A leucine on one helix of the target, a tetratricopeptide repeat protein, marked the site: both helices of the 69-residue starting minibinder leaned against it. Every structure and outcome described here was computed, and none was measured.

Target sequence: MEINENIQVERNLKAIEFEKAGEIEKAIALYEENSNEGFKGNHSYDRLATIYKNQNDIDNEIRILEKAILIYEEITLEDRLEGMPKLFRFKNRLEKALQTKALLAKQKKKKL

Starting binder: QTEVEKELKDLLKRLRDLFNNGPPGDDDDDDDENSEETKAWYKKYKEIKKEYDKYSKLYKELKEEEEKQ

Predicted starting complex, target first:
Amino acid sequence: MEINENIQVERNLKAIEFEKAGEIEKAIALYEENSNEGFKGNHSYDRLATIYKNQNDIDNEIRILEKAILIYEEITLEDRLEGMPKLFRFKNRLEKALQTKALLAKQKKKKL
Amino acid sequence: QTEVEKELKDLLKRLRDLFNNGPPGDDDDDDDENSEETKAWYKKYKEIKKEYDKYSKLYKELKEEEEKQ
């Protein structure tokens, strides 16, 4: 029997250590693997969104937030009370990211 | 052997529950990354991680002994 049926938890463990060590790209890779598998929790999505925000990578920030919303809509169908606060939080983060993207587009036009 | 696997399963479940309710992000006003809730989350994470590392090492040692036999 394998030591761990929950490889996604192990990826989160390793990614935290990579973040602490400043190895951000390695942390991203592990969190993205969890995202691609549809991790049913908030940690990987929250960390990816924050990392991409800090890197000014607005497109990847938006992509991850949209993925988190899809996951939490599924969770909310299974357990409405448990999923609703996180779904609302991801939607607010997405709304802020979209506002930032619109502002950047406006600033680009003014520089002309 | 089975006792170690049971402990690891319990620790992984506690870690999964912790990751399902991860620390507040830094997207709610600028303070959340340094909030007391975030600090408490990481303190709890560190406590559970310490036990996980202990039993993970023990499990690896038990598996290595089984392969030699």

That leucine was target Leu13, flanked by Val9 and Ile16. The loop between the binder's helices reached toward a basic patch around target Arg89. Each trial was compared with the parent sequence, meaning the best design up to that point.

## Trial 1: L12K

The L12K swap in the binder's first helix ranked worse. Leu12 had rested on target Val9, and with lysine the binder could not be placed reliably. A charge was probably a poor match for that nonpolar contact, and leucine stayed.

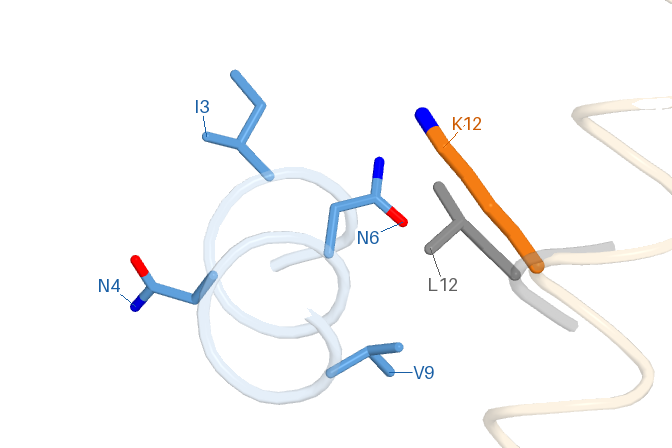
L12K near target Asn6 and Val9, with the old side chain in gray, the new one in orange and target residues in blue. In every panel, a dashed line is a polar contact in that particular model; the description keeps to bonds found in a majority of the models.

## Trial 2: K49E

K49E, in the second helix, was computed to be strongly unfavorable and was dropped. Lys49 had lain against target Leu13, whereas the glutamate variant gave no trustworthy complex. Reversing the charge may have brought repulsion from nearby target Glu17.

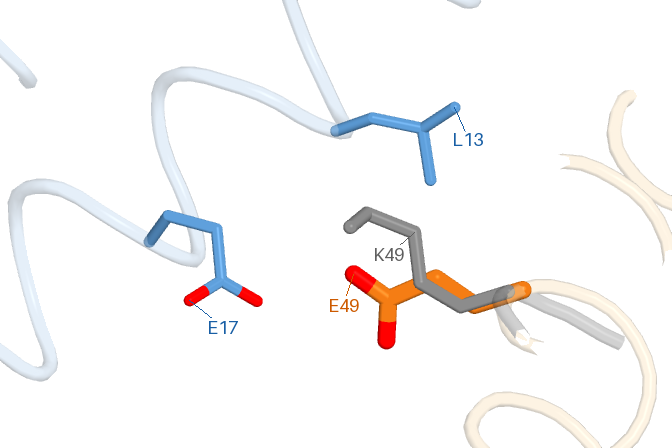
K49E with target Leu13 and Glu17.

## Trial 3: L12F

L12F was predicted to be harmless but no better, so the parent sequence stood. The ring kept leucine's contact with target Val9 and extended to Asn6 and Glu10. Elsewhere, binder Trp41 met target His43, while Gly22 lost its backbone hydrogen bond to target Asn42. Position 12 seemed to accept nonpolar side chains of different sizes.

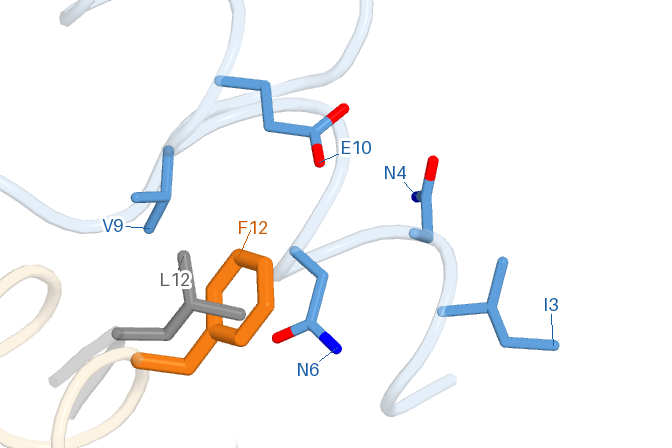
L12F beside target Asn6, Val9 and Glu10.

## Trial 4: W41F

With W41F in the second helix, the ranking hardly moved. Trp41 had only grazed target Ile16 and His43, and phenylalanine settled against the histidine. Binder Tyr45 gained a hydrogen bond to target Glu17, but Gly22 lost its bond to target Asn42. These changes may have offset each other, and tryptophan was retained.

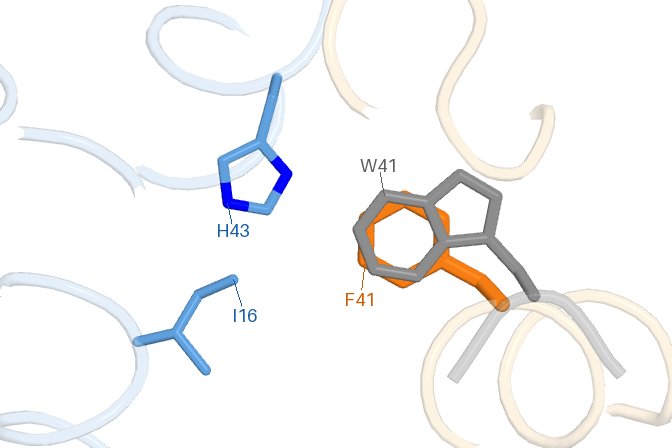
W41F with target Ile16 and His43.

## Trial 5: W41H and Y59F

The calculation disfavored the second-helix pair W41H and Y59F, and neither was kept. Trp41 had been at the fringe of the interface and Tyr59 had no lasting target contact, yet the variant's placement became uncertain. The contacts did not explain this or single out either swap.

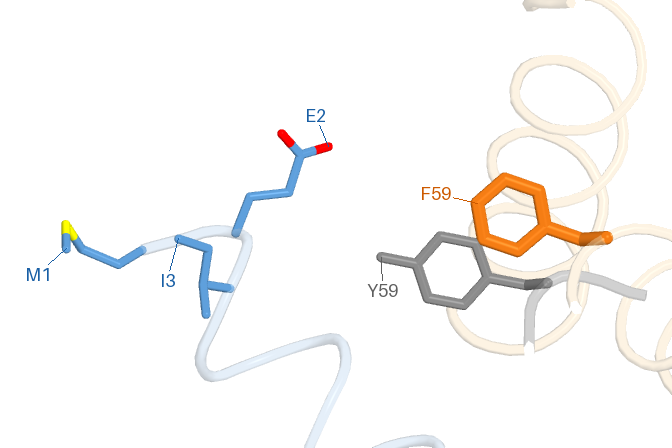
Y59F with target Met1, Glu2 and Ile3.

## Trial 6: F19Y

F19Y, near the end of the first helix, was predicted to be harmful. Phe19 had nestled among target Val9, Asn12, Leu13, Ile16 and His43, with a main-chain hydrogen bond to His43. Tyrosine left no dependable arrangement of the two proteins, perhaps because its hydroxyl was hard to accommodate in this largely nonpolar pocket. Phenylalanine stayed.

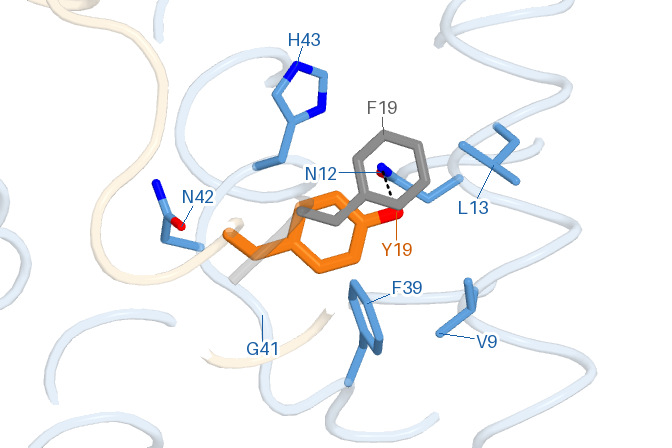
F19Y among target Val9, Asn12, Leu13, Phe39 and His43.

## Trial 7: Y52I

The second-helix swap Y52I ranked far worse and was discarded. Tyr52 had covered target Leu13 while hydrogen-bonding to Glu10, and the variant could not be positioned with confidence. Isoleucine is shorter and has no hydroxyl, so it probably could not fill this double role.

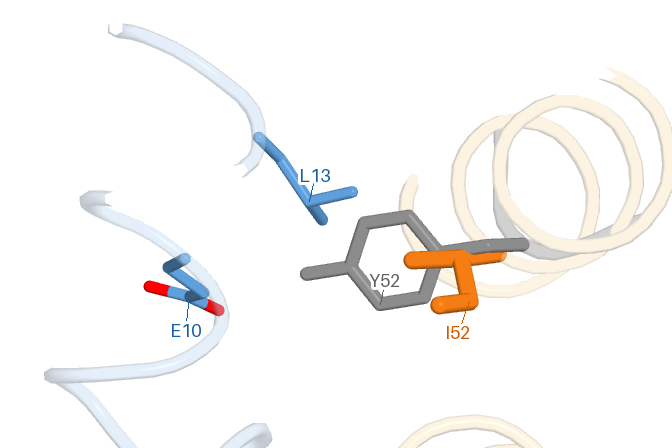
Y52I with target Glu10 and Leu13, the variant laid onto the earlier design's pose.

## Trial 8: P24Q and K46D

Together, P24Q in the loop and K46D in the second helix ranked better. Pro24 had merely brushed target Arg89, whereas Gln24 lay against target Lys86 and Arg89 and hydrogen-bonded to the target's Asp46. The binder's own Asp46 formed a salt bridge with target Lys20, where lysine had found no steady partner.

Binder Trp41 and Tyr42 also closed onto target Ile16, and Trp41 onto target His43. Both swaps plausibly suited their charged surroundings, though their effects could not be separated. Both entered the parent sequence.

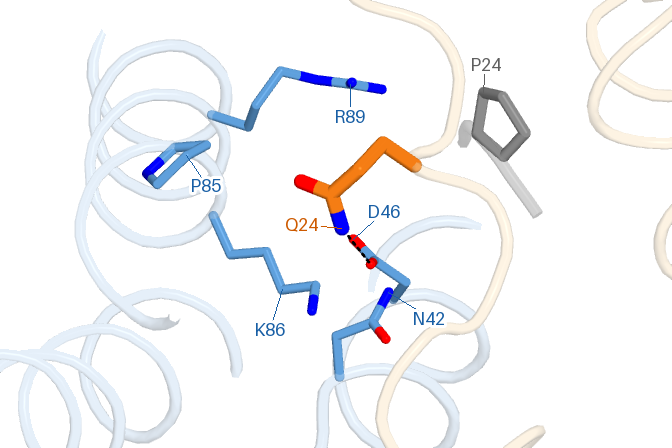
P24Q near target Asp46, Lys86 and Arg89.

## Trial 9: F19L and Y52V

F19L with Y52V was computed to be unfavorable. Leu19 still touched target Val9, Asn12 and His43 but no longer reached Leu13 or Ile16, and Val52 lost tyrosine's hold on target Glu10 and Leu13. The loop also gave up contacts with target Lys86.

New hydrogen bonds from binder Asn20 to target Asn42, Tyr72 and Glu82 evidently did not compensate. Replacing both rings probably left the nonpolar surface less well covered, and the pair was set aside.

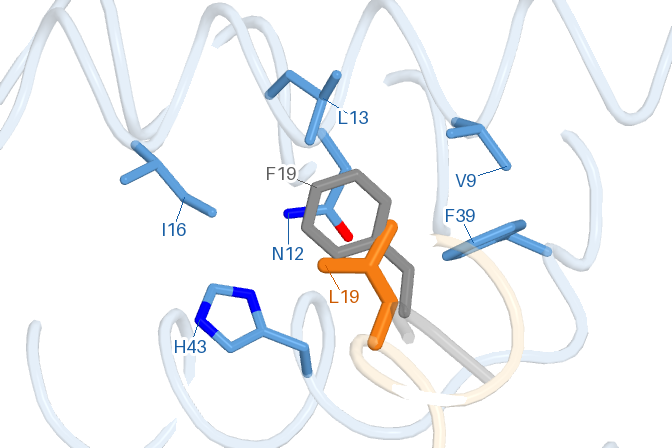
F19L among target Val9, Asn12, Leu13, Ile16 and His43.

## Trial 10: N20Q and Q24E

N20Q and Q24E were jointly favored by the calculation and carried forward. At the end of the first helix, Gln20 stayed against target Gly41 but lacked the backbone hydrogen bond that Asn20 had made to target Lys86. Glu24 traded contacts with target Asp46 and Lys86 for a salt bridge to Arg89 and a backbone hydrogen bond to Arg93.

Binder Phe19 also reached target Phe39, while Gly25 lost a backbone bond to target Arg89. An acid may have suited the basic patch, but neither swap was tested alone.

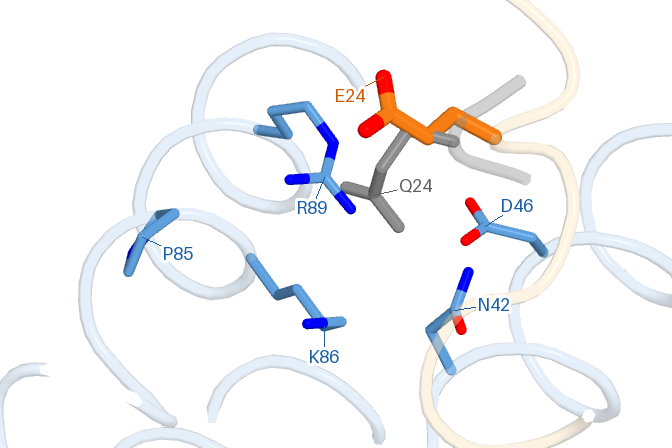
Q24E near target Asp46, Lys86 and Arg89.

## Trial 11: E24P and D28G

The loop swaps E24P and D28G ranked level with the parent sequence and were not adopted. Pro24 still touched target Arg89 without the salt bridge, and a backbone hydrogen bond to target Arg93 now came from binder Asp26 instead. Position 28 remained at the edge of target Lys53 and Lys96. The salt bridge therefore looked dispensable.

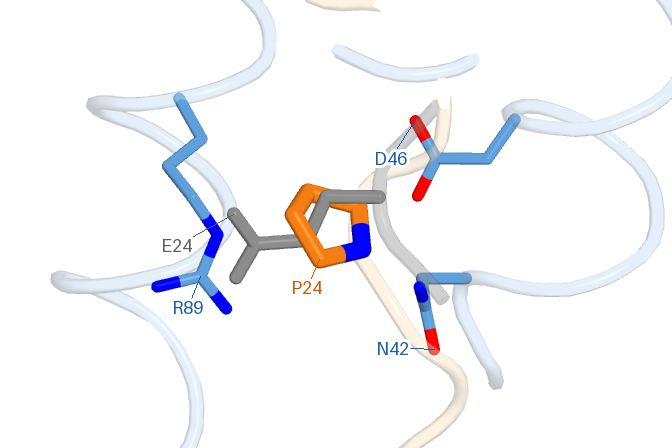
E24P with target Asn42, Asp46 and Arg89.

## Trial 12: D30E

D30E was computed to be neutral, and aspartate stayed. Neither acid held a steady target contact from this loop position, which fitted the lack of effect. Binder Tyr42 slipped off target Ile16 at no evident cost.

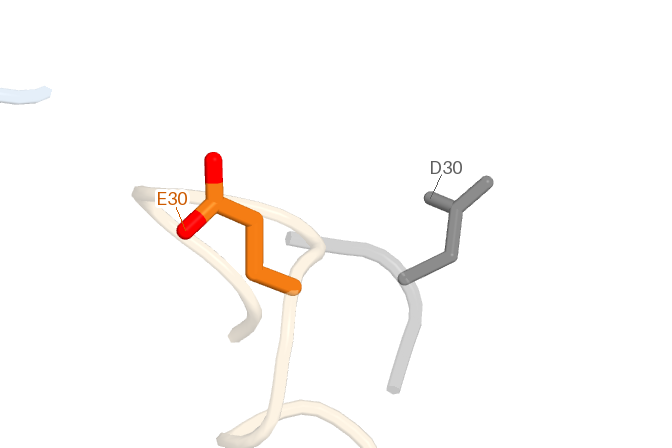
D30E with the old binder laid onto the new pose and no target residue close enough to draw.

## Trial 13: E24Y and D46S

Combining E24Y with D46S was predicted to be harmless, without displacing the parent sequence. Tyr24 leaned on target Arg89 and Ser46 had no regular partner, so the salt bridges to target Arg89 and Lys20 both disappeared. Either they mattered little, or gains such as binder Leu15 meeting target Leu13 made up for them.

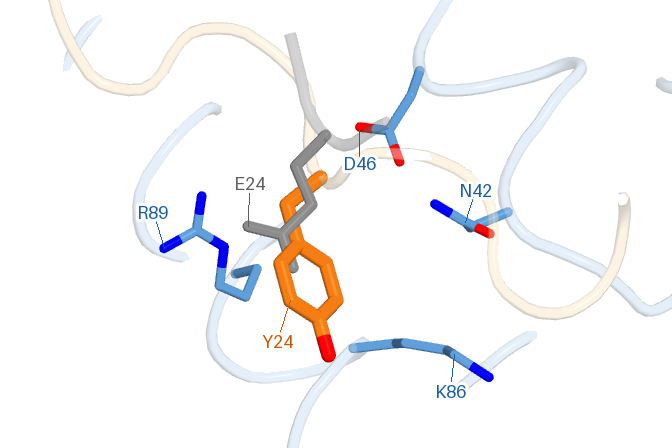
E24Y beside target Asp46, Lys86 and Arg89.

## Trial 14: R16K and Y45W

R16K and Y45W together were strongly disfavored, and both were dropped. In the first helix, Lys16 preserved arginine's salt bridge to target Glu5 and its contact with Val9. In the second, Trp45 spread over target Leu13, Ile16, Glu17 and Lys20 but lost tyrosine's hydrogen bonds to Glu17 and the Leu13 backbone. Binder Asp46 also parted from target Lys20.

The bulkier ring may have disrupted these polar contacts, although a cost from R16K could not be excluded.

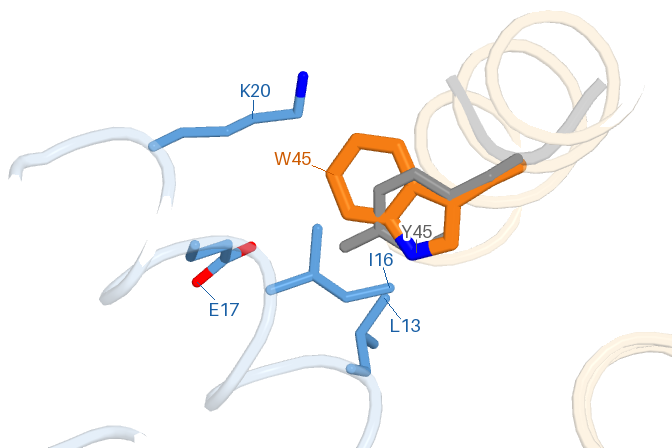
Y45W against target Leu13, Ile16, Glu17 and Lys20.

## Trial 15: F19H and D27W

The variant carrying F19H and D27W ranked far worse and was rejected. His19 retained contact with target Asn12, Phe39 and His43 but lost Val9, Ile16 and the main-chain bonds to Asn42 and His43. In the loop, Trp27 kept a backbone bond to target Lys53 and added contacts with Arg89 and Arg93. A smaller, polar ring at position 19 was a plausible cause, though this trial did not isolate it.

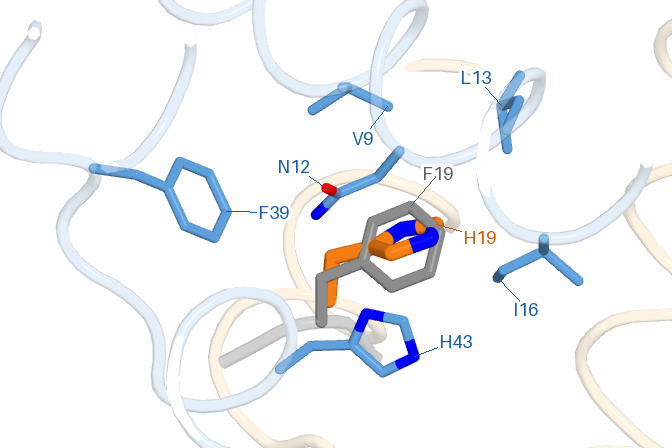
F19H among target Val9, Asn12, Ile16, Phe39 and His43.

## Trial 16: E24L

On its own, E24L was predicted to be helpful, and it was kept. Leu24 gave up the salt bridge to target Arg89 and the backbone bond to Arg93. It lay instead against target Pro85, Lys86 and Arg89, with a backbone hydrogen bond to Arg89. Binder Gln20 gained hydrogen bonds to target Glu82 and, through the backbone, Lys86.

Lysine and arginine carry their charges on long hydrocarbon stems. Together with the proline, those stems probably offered a nonpolar surface that fitted leucine.

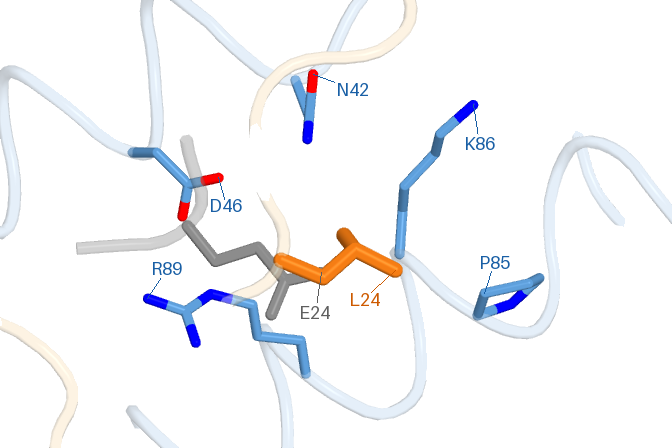
E24L with target Pro85, Lys86 and Arg89.

## The resulting design

The trial 16 design was the best overall and ranked far better than the start. It carried N20Q, P24L and K46D, and its interface was predicted with confidence.

Final binder: QTEVEKELKDLLKRLRDLFQNGPLGDDDDDDDENSEETKAWYKKYDEIKKEYDKYSKLYKELKEEEEKQ

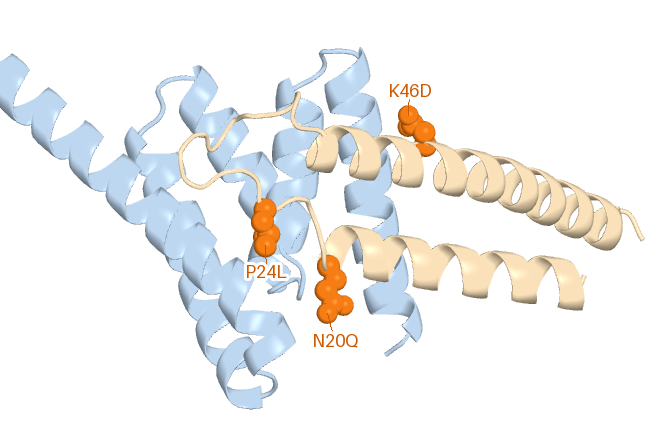
The whole final complex, with the target in pale blue, the binder in pale orange and side chains that differ from the start as orange spheres.

## What the predictions favored

The modelled interface rested on nonpolar cover for target Val9, Leu13 and Ile16, edged with hydrogen bonds. The predictions favored binder Phe19 in the pocket beside target His43 and Tyr52 spanning target Leu13 and Glu10. They also preferred a nonpolar residue at binder position 12, and lysine over glutamate at 49. Tyr45, bonded to target Glu17, appeared worth preserving, though it was changed only as part of a pair.

In the loop, the calculation preferred leucine to glutamate at position 24, despite the basic surroundings. Binder Gln20 and Asp46 arrived in favorable pairs, so their individual value remained uncertain.

The single swaps to avoid were lysine at 12, tyrosine at 19, glutamate at 49 and isoleucine at 52. More broadly, every variant that replaced binder Phe19, Tyr45 or Tyr52 ranked worse, so the predictions favored keeping those rings and fitting the loop to the surface beside them.